# Fitting a nanobody to an aromatic patch on a lamprey peroxide reductase

Aromatic rings on a protein surface pose a problem of shape and solvation. A binder has to cover them closely enough to displace water, while leaving nearby charges with either solvent or a partner. Our site, on the mitochondrial thioredoxin-dependent peroxide reductase of Petromyzon marinus, has both rings and charges.

Target sequence: MDALATNPPPMSPPVSGIDSKEHPSRTCSMARLSQPAPDFSCRALMQDLAFGSVSLAQHRGRYVLLLFYPLDFSFVCPTELVEFSERAGEFCAAGCDVVASSCDSLYAHFAWVNTPRKAAGLGRVNFPILADCTGAVARAYGAYDEEAGHAYRALFLVDPKGLVRHMTVCDLPIGRSVDEALRQLHAVQFVDKHGDFCPTGWKPGGKHIKNDMKKGLEFFSDEAPSSTSSPSV

Starting nanobody (VHH, 118 residues): EVQLVESGGGLVQPGGSLRLSCAASGYTLSSDINGWYRQAPGKGREFVAAILDGGQIFYADSVKGRFTISRDNSKNTVYLQMNSLRAEDTAVYYCAAFNDDGELDQYWGQGTQVTVSS

A model of the two together, with the target as the first chain:
Amino acid sequence: MDALATNPPPMSPPVSGIDSKEHPSRTCSMARLSQPAPDFSCRALMQDLAFGSVSLAQHRGRYVLLLFYPLDFSFVCPTELVEFSERAGEFCAAGCDVVASSCDSLYAHFAWVNTPRKAAGLGRVNFPILADCTGAVARAYGAYDEEAGHAYRALFLVDPKGLVRHMTVCDLPIGRSVDEALRQLHAVQFVDKHGDFCPTGWKPGGKHIKNDMKKGLEFFSDEAPSSTSSPSV
Amino acid sequence: EVQLVESGGGLVQPGGSLRLSCAASGYTLSSDINGWYRQAPGKGREFVAAILDGGQIFYADSVKGRFTISRDNSKNTVYLQMNSLRAEDTAVYYCAAFNDDGELDQYWGQGTQVTVSS
């Protein structure tokens, strides 16, 4: 895999308005916060174990939690997918569809869901699993490890308008938290509904910061009557 | 035109047996993934069994040890041998074929009724 940050000596087939020094064959796509999530239409193993297709466009009007993972039949991936599946109802109740993805084939996914959890398989899950065999979906999101040949452990929250609202990327040995994914979903929904801000560690029902100059400052006050105004900026 | 046609359904007593057949026309099953799915009244579609391109076979937990899927390439037909039938096996049984060569082709039969009743 070529190093993208290295500007070569004066050499590559070039092309746009920057001759020869540009590396167009190394164009990288990635998901960006507050921007449209990269589109996809990808074959998938469906919840009823039929093969089908899933597209991002099918989910307009709902949130999507797109959950990339590296490999079927690994150790960490099933612990994550099992918990997301067991709690998929919480996401669904909040208007969020969970979709998992790896670069394994439909056949690998099918075998994995049909291998019991006791035998280090996945078992049945309550969401589709994309078979992104070429890595095209993972690459579009910036979630593909070209050297390893599989997806990163990455998670993207896409809102009902198709915009990316949250992203995480984790190291291979570290499983993701379903509680944190759900917290992010609720926080995004809260700010969209109320226009206010969620402070550090916010959970539903917690204190929040009003998006109004006077009322926002009350968050930092502990009921003390104050003659001291905030510094102006 | 691709068609999958199921046959062999019917009424049977608990503990009995039936053999379902799925004959394909306009398509060669030997290069495909073939599966059986079922749907009971008022329920969602449920996976029953599949035979993959390389011959690997999978069953739903509820039918393991009782049902056997097989494929006869010379007859372009997939079978489901159902033994030790239970009332819970009552459903319309659908044959499906999937081919994933970069684009997913999927084909479904019309279904055949299996009724297990004493």

All structures and binding outcomes here are computed predictions, and none comes from an assay. Numbering runs sequentially along each chain, without an antibody scheme.

The target presents Leu106, Tyr107, Phe110, Ala111 and Asn114 on a helical surface, Arg43, Leu49, Ala50 and Phe51 on strands, and Asp48 in a loop. The binder meets them with its framework and all three CDR loops. Each mutant is built on the current lead, initially the starting design, and compared with it.

## CDR3 and its neighbours across the site

Problem: Is the binder predicted to be worse than the current lead after p.Phe98Tyr and p.Leu104Phe?

Solution: Yes, it is predicted to bind worse. In the lead's CDR3, Phe98 rests against target Ala50 and Phe51, and Leu104 against target Arg43, Phe51 and Gly52. The mutant cannot be placed reliably. An added hydroxyl or a bulkier ring may crowd the strands, but neither substitution can be blamed alone.

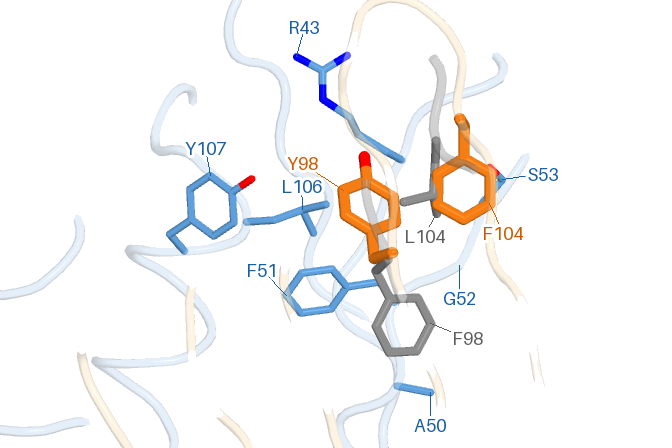
Substitutions p.Phe98Tyr and p.Leu104Phe laid onto the lead's pose, with old side chains gray, new ones orange and target residues, including Arg43, Ala50 and Phe51, blue. Only one of the repeated predictions is pictured each time, with dashes for its possible hydrogen bonds; only those that persist from model to model count as bonds in the text.

Problem: Is the predicted effect of p.Phe58Leu with p.Gly102Gln on affinity positive, negative or null?

Solution: Negative. Binder Phe58, in CDR2, covers target Phe110, Ala111 and Asn114, while Gly102 in CDR3 only grazes target Arg43. No dependable complex emerges for the mutant. Losing the ring could cost packing, and losing glycine could strain the loop.

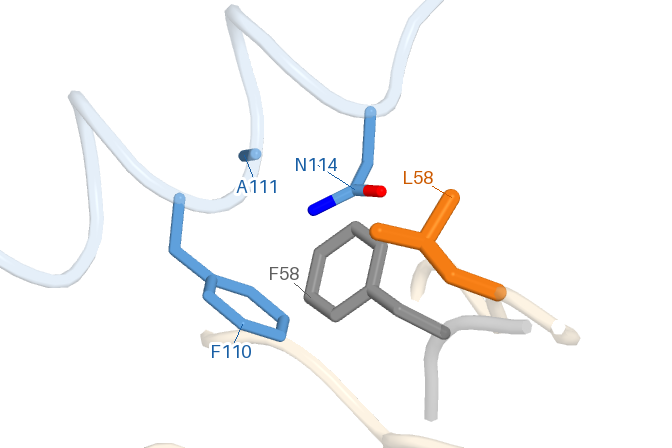
Substitution p.Phe58Leu beside target Phe110, Ala111 and Asn114.

Problem: How does p.Leu104His rate for predicted affinity: positive, negative or null?

Solution: Negative, most likely. Leucine offers a nonpolar surface to target Arg43, Phe51 and Gly52. Histidine is flatter and more polar, so it may fit poorly there, although its placement is uncertain.

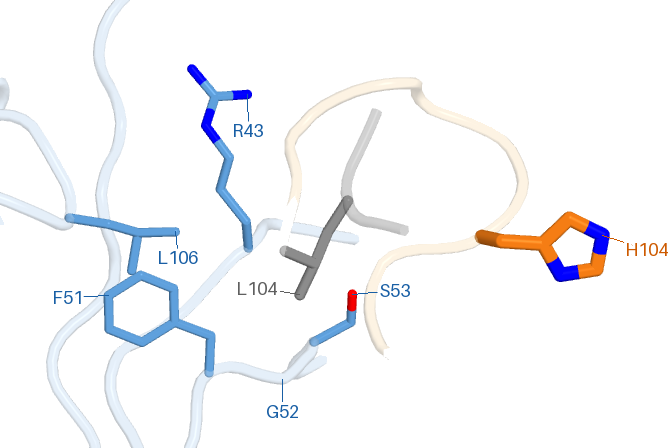
Substitution p.Leu104His laid onto the lead's pose near target Arg43, Phe51 and Gly52.

Problem: Does p.Asp100Glu make a worse predicted binder than the current lead?

Solution: Yes, modelled binding is worse. Asp100 in CDR3 forms a salt bridge with target Arg43 and touches target Leu106. Glutamate keeps the charge but adds a methylene, so reach may matter here. The mutant gives no trustworthy geometry to confirm this.

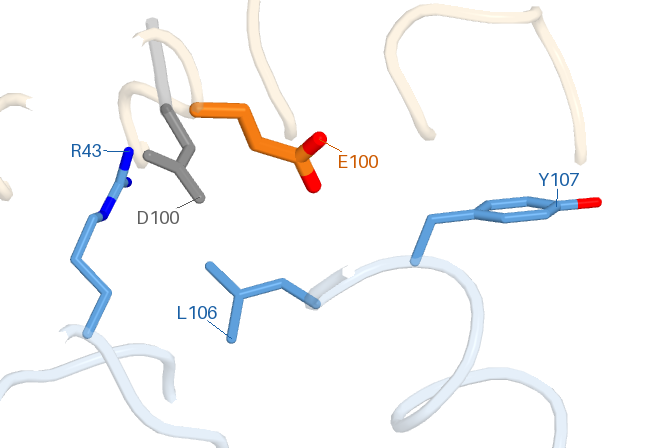
Substitution p.Asp100Glu with target Arg43, Leu106 and Tyr107.

Problem: Is the computed effect of p.Ile33Arg plus p.Leu104Phe on affinity positive, negative or null?

Solution: Negative. Ile33 in CDR1 lies against target Phe51 and Tyr107, and binder Leu104 also touches that Phe51. The mutant's binding mode is unresolved. Burying a charge among rings could be costly, but the larger side chain at 104 could equally be responsible.

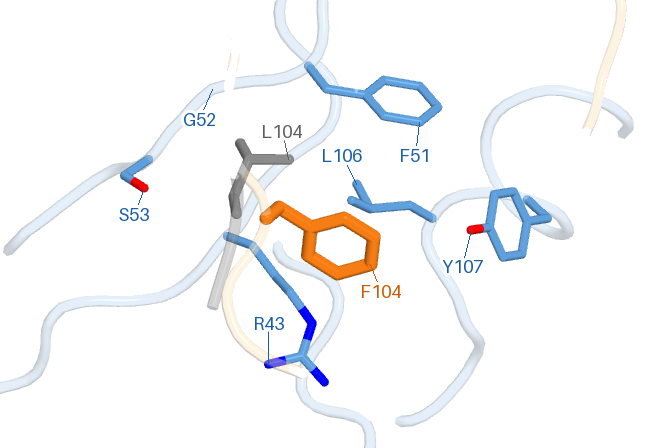
Substitution p.Leu104Phe laid onto the lead's pose near target Arg43, Phe51 and Gly52.

## CDR2 against the helix

Problem: Would p.Phe58Val rate as positive, negative or null for modelled affinity?

Solution: Most likely negative. A short, branched valine probably cannot span target Phe110, Ala111 and Asn114 as the binder's phenylalanine does. That is an inference, since the mutant settles into no clear orientation.

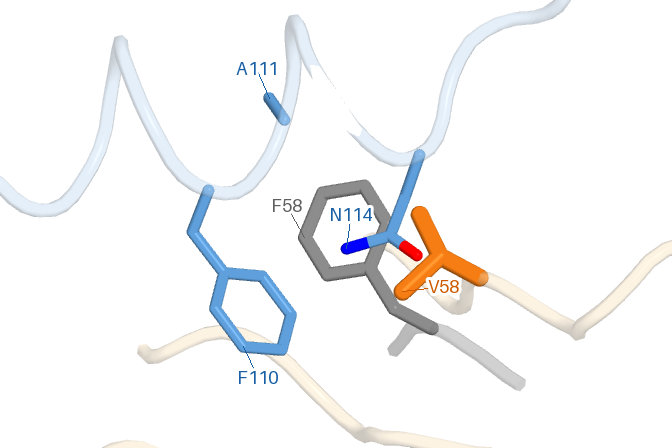
Substitution p.Phe58Val facing target Phe110, Ala111 and Asn114.

Problem: Is the binder expected to be worse than the current lead after p.Leu52Phe?

Solution: No, it is predicted to bind far better. Both leucine and phenylalanine at this CDR2 position contact target Tyr107 and Phe110. With the partners unchanged, the gain plausibly comes from fit, as a broad ring can cover two aromatic neighbours more fully. This mutant becomes the current lead.

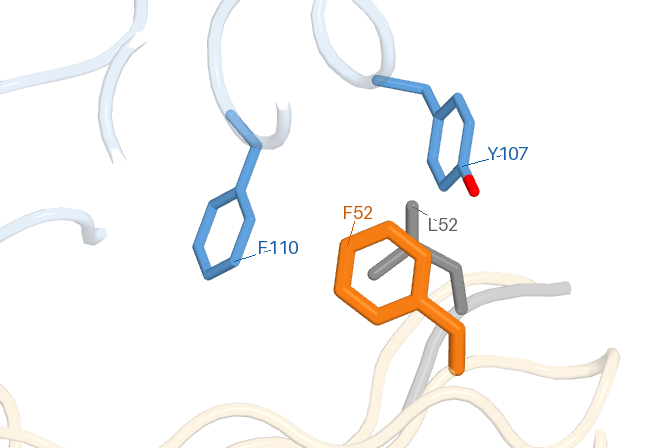
Substitution p.Leu52Phe with target Tyr107 and Phe110.

Problem: Is the effect of p.Phe58Lys on predicted affinity positive, negative or null?

Solution: Strongly negative. In the new lead, binder Phe58 sits against target Phe110 and Asn114. Lysine replaces the rigid face with a flexible, charged chain, and no convincing arrangement is found. Together with the valine result, this suggests that the position prefers a ring.

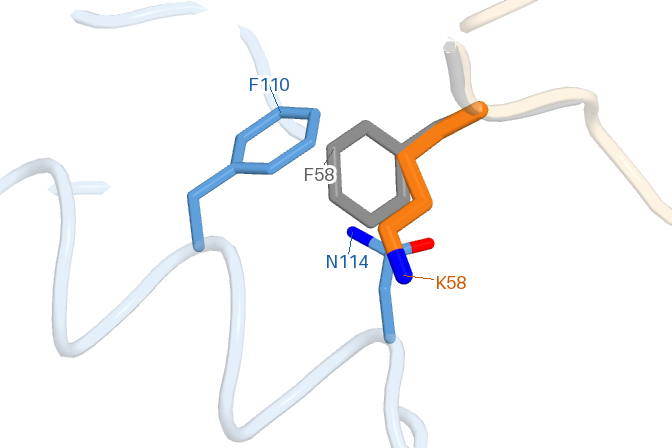
Substitution p.Phe58Lys laid onto the lead's pose beside target Phe110 and Asn114.

## CDR3 between strands and helix

Problem: How does p.Phe98Ser rate for computed affinity: positive, negative or null?

Solution: Negative, most likely, and by a large margin. Binder Phe98 covers target Ala50 and Phe51. Small, polar serine would probably leave a gap over this hydrophobic surface, though the mutant complex is too uncertain to inspect.

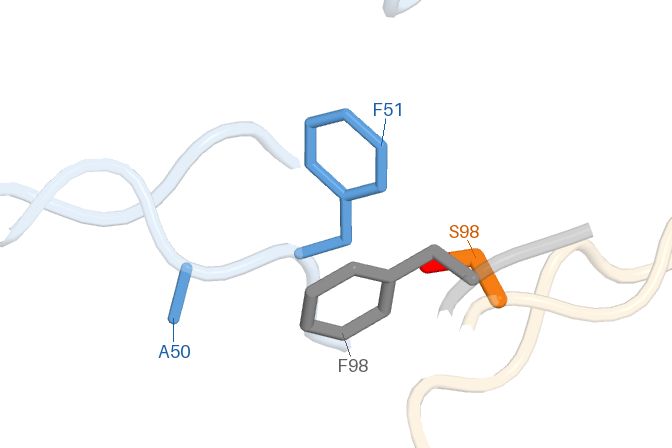
Substitution p.Phe98Ser beside target Ala50 and Phe51.

Problem: Does p.Asp100Tyr leave predicted binding worse than the current lead's?

Solution: Yes, it is predicted to bind worse. The tyrosine lies against target Leu106 and Tyr107 and hydrogen-bonds to their backbone, and binder Asp53 gains a hydrogen bond to target Tyr107. However, the salt bridge to target Arg43 disappears. The new contacts apparently fail to repay that loss.

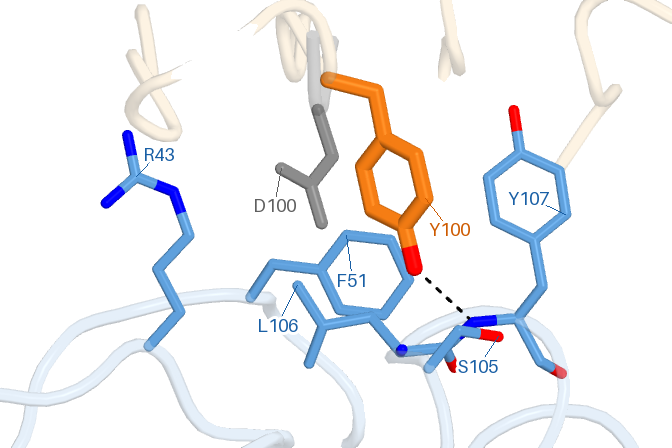
Substitution p.Asp100Tyr among target Arg43, Leu106 and Tyr107.

## CDR1 and the aromatic cluster

Problem: Is the modelled effect of p.Ile33Leu on affinity positive, negative or null?

Solution: Positive. In the current lead, binder Ile33 contacts only target Phe51, whereas leucine reaches target Phe110 as well. Moving the branch one carbon outward seems to let an equally hydrophobic side chain bridge strand and helix. Leu33 joins Phe52 in the lead.

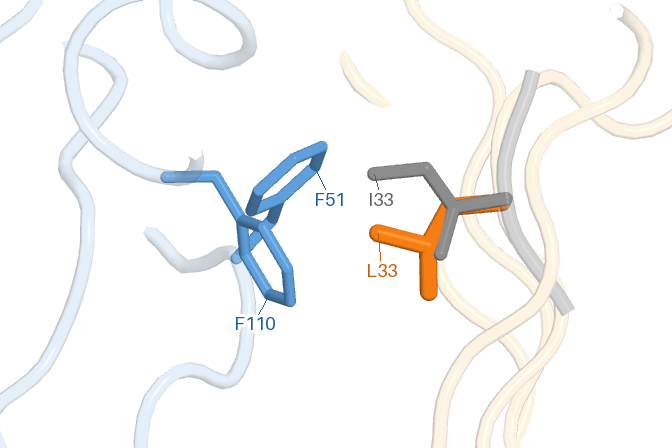
Substitution p.Ile33Leu with target Phe51 and Phe110.

Problem: Would p.Asp32Ile rate as positive, negative or null for predicted affinity?

Solution: Null, most likely. Binder Asp32 touches and hydrogen-bonds to target Tyr107, while isoleucine leans on target Phe51 instead. Binder Phe58 and Leu104 also gain contacts with target Ala111 and Arg43, respectively. Gains and losses appear to cancel, and the lead keeps Asp32.

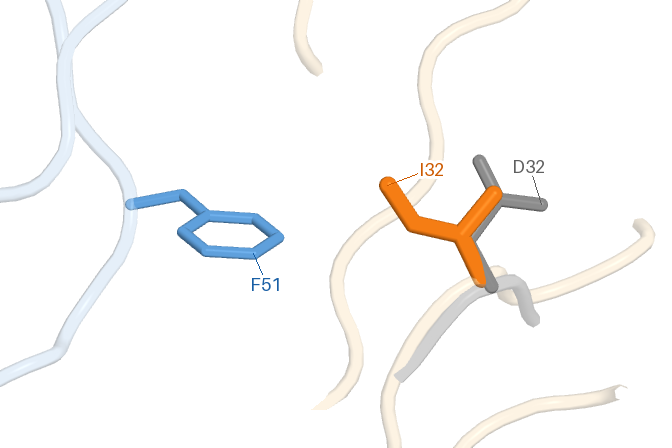
Substitution p.Asp32Ile near target Phe51, with the old binder laid onto the new pose.

## Polar contacts around the rings

Problem: Is the binder predicted to be worse than the current lead after p.Phe58Tyr and p.Gln106Asp?

Solution: No, computed binding is better. Binder Tyr58 keeps a ring against target Phe110 and Asn114 and also reaches Ala111. In CDR3, Gln106 only brushes target Phe51 and Gly52, whereas Asp106 forms a salt bridge with target Arg43.

The rest of the binder's loop adjusts. Asn99 gains a backbone hydrogen bond to target Arg43, Asp100 gives up its salt bridge, and Leu104 loses contact with target Phe51 and Gly52. Either substitution or both could explain the gain, and both are carried forward.

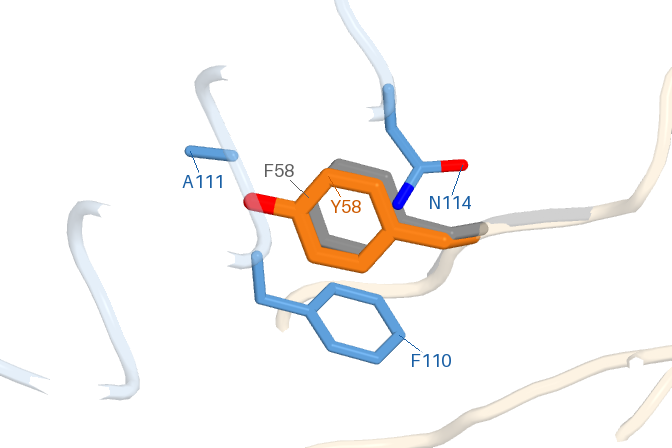
Substitution p.Phe58Tyr beside target Phe110, Ala111 and Asn114.

Problem: Is the expected effect of p.Ser31Asp on affinity positive, negative or null?

Solution: Negative. Neither residue at this CDR1 position makes lasting contact with the target, so direct contacts do not explain the result. Yet binder Asp32 loses its hydrogen bond and packing with target Tyr107, and binder Phe52 loses the contact it now has with target Phe51. Adjacent negative charges may shift the loop.

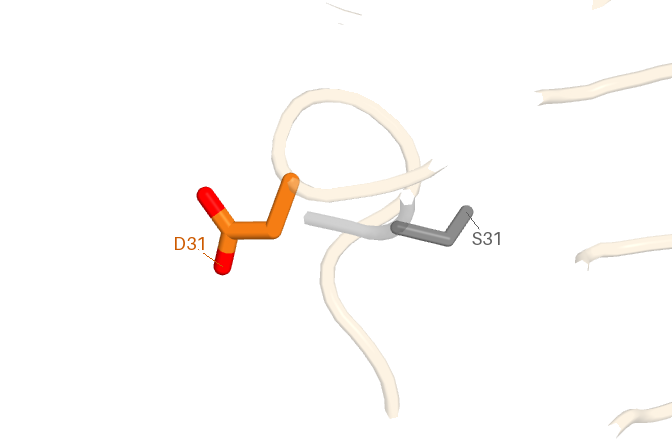
Substitution p.Ser31Asp, with the old binder laid onto the new pose and no target residue close enough to draw.

Problem: How does p.Asp32Tyr rate for modelled affinity: positive, negative or null?

Solution: Negative, most likely. The tyrosine only skims target Tyr107, where aspartate makes a hydrogen bond, and binder Phe52 again parts from target Phe51. In return, binder Leu33 gains packing and a backbone hydrogen bond with target Tyr107, and binder Asp100 hydrogen-bonds to target Ser105. Since an earlier lead tolerates isoleucine here, tyrosine's bulk may matter more than the missing aspartate.

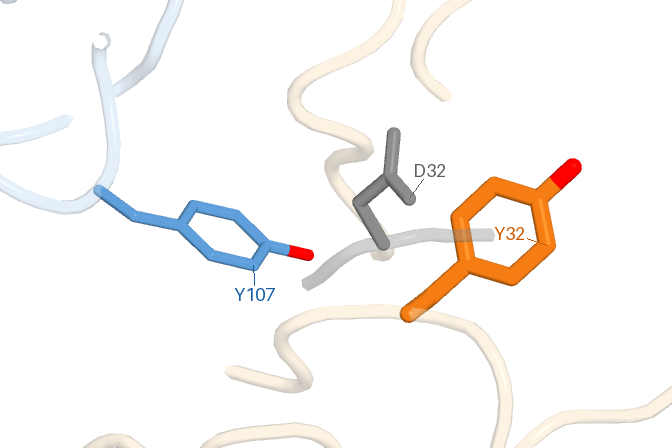
Substitution p.Asp32Tyr next to target Tyr107.

## The whole interface

The best design carries p.Ile33Leu, p.Leu52Phe, p.Phe58Tyr and p.Gln106Asp. It is predicted to bind far better than the start, and its interface is modelled with confidence.

Final sequence: EVQLVESGGGLVQPGGSLRLSCAASGYTLSSDLNGWYRQAPGKGREFVAAIFDGGQIYYADSVKGRFTISRDNSKNTVYLQMNSLRAEDTAVYYCAAFNDDGELDDYWGQGTQVTVSS

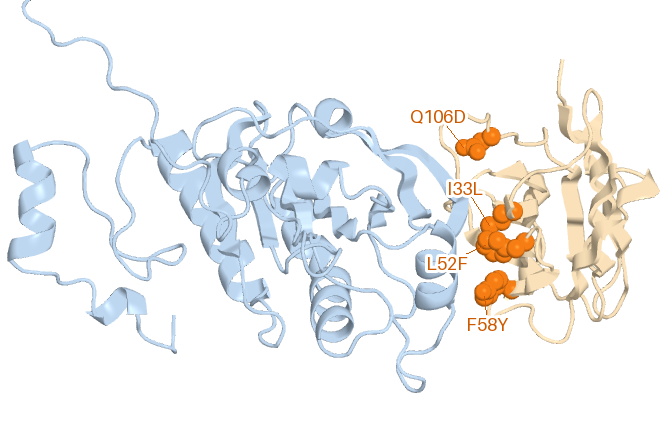
The final complex, with the target pale blue, the binder pale orange and side chains that differ from the start as orange spheres.

The predictions favor a closely fitted hydrophobic cover for target Phe51, Tyr107 and Phe110. On the binder, that means phenylalanine at 52 and 98, leucine at 33 and an aromatic ring at 58. They also favor an acidic partner for target Arg43, supplied first by binder Asp100 and finally by Asp106.

The framework contributes contacts that no mutant tests. Binder Tyr37 hydrogen-bonds to the backbone of target Leu49, Arg45 pairs with target Asp48, and Phe47 and Trp108 add packing.

In the binder, the predictions argue against small or charged residues at 58, serine at 98, histidine at 104, glutamate or tyrosine at 100, aspartate at 31 and tyrosine at 32. Extra hydrogen bonds alone are a poor guide: the favored designs keep the target's rings covered and its arginine paired.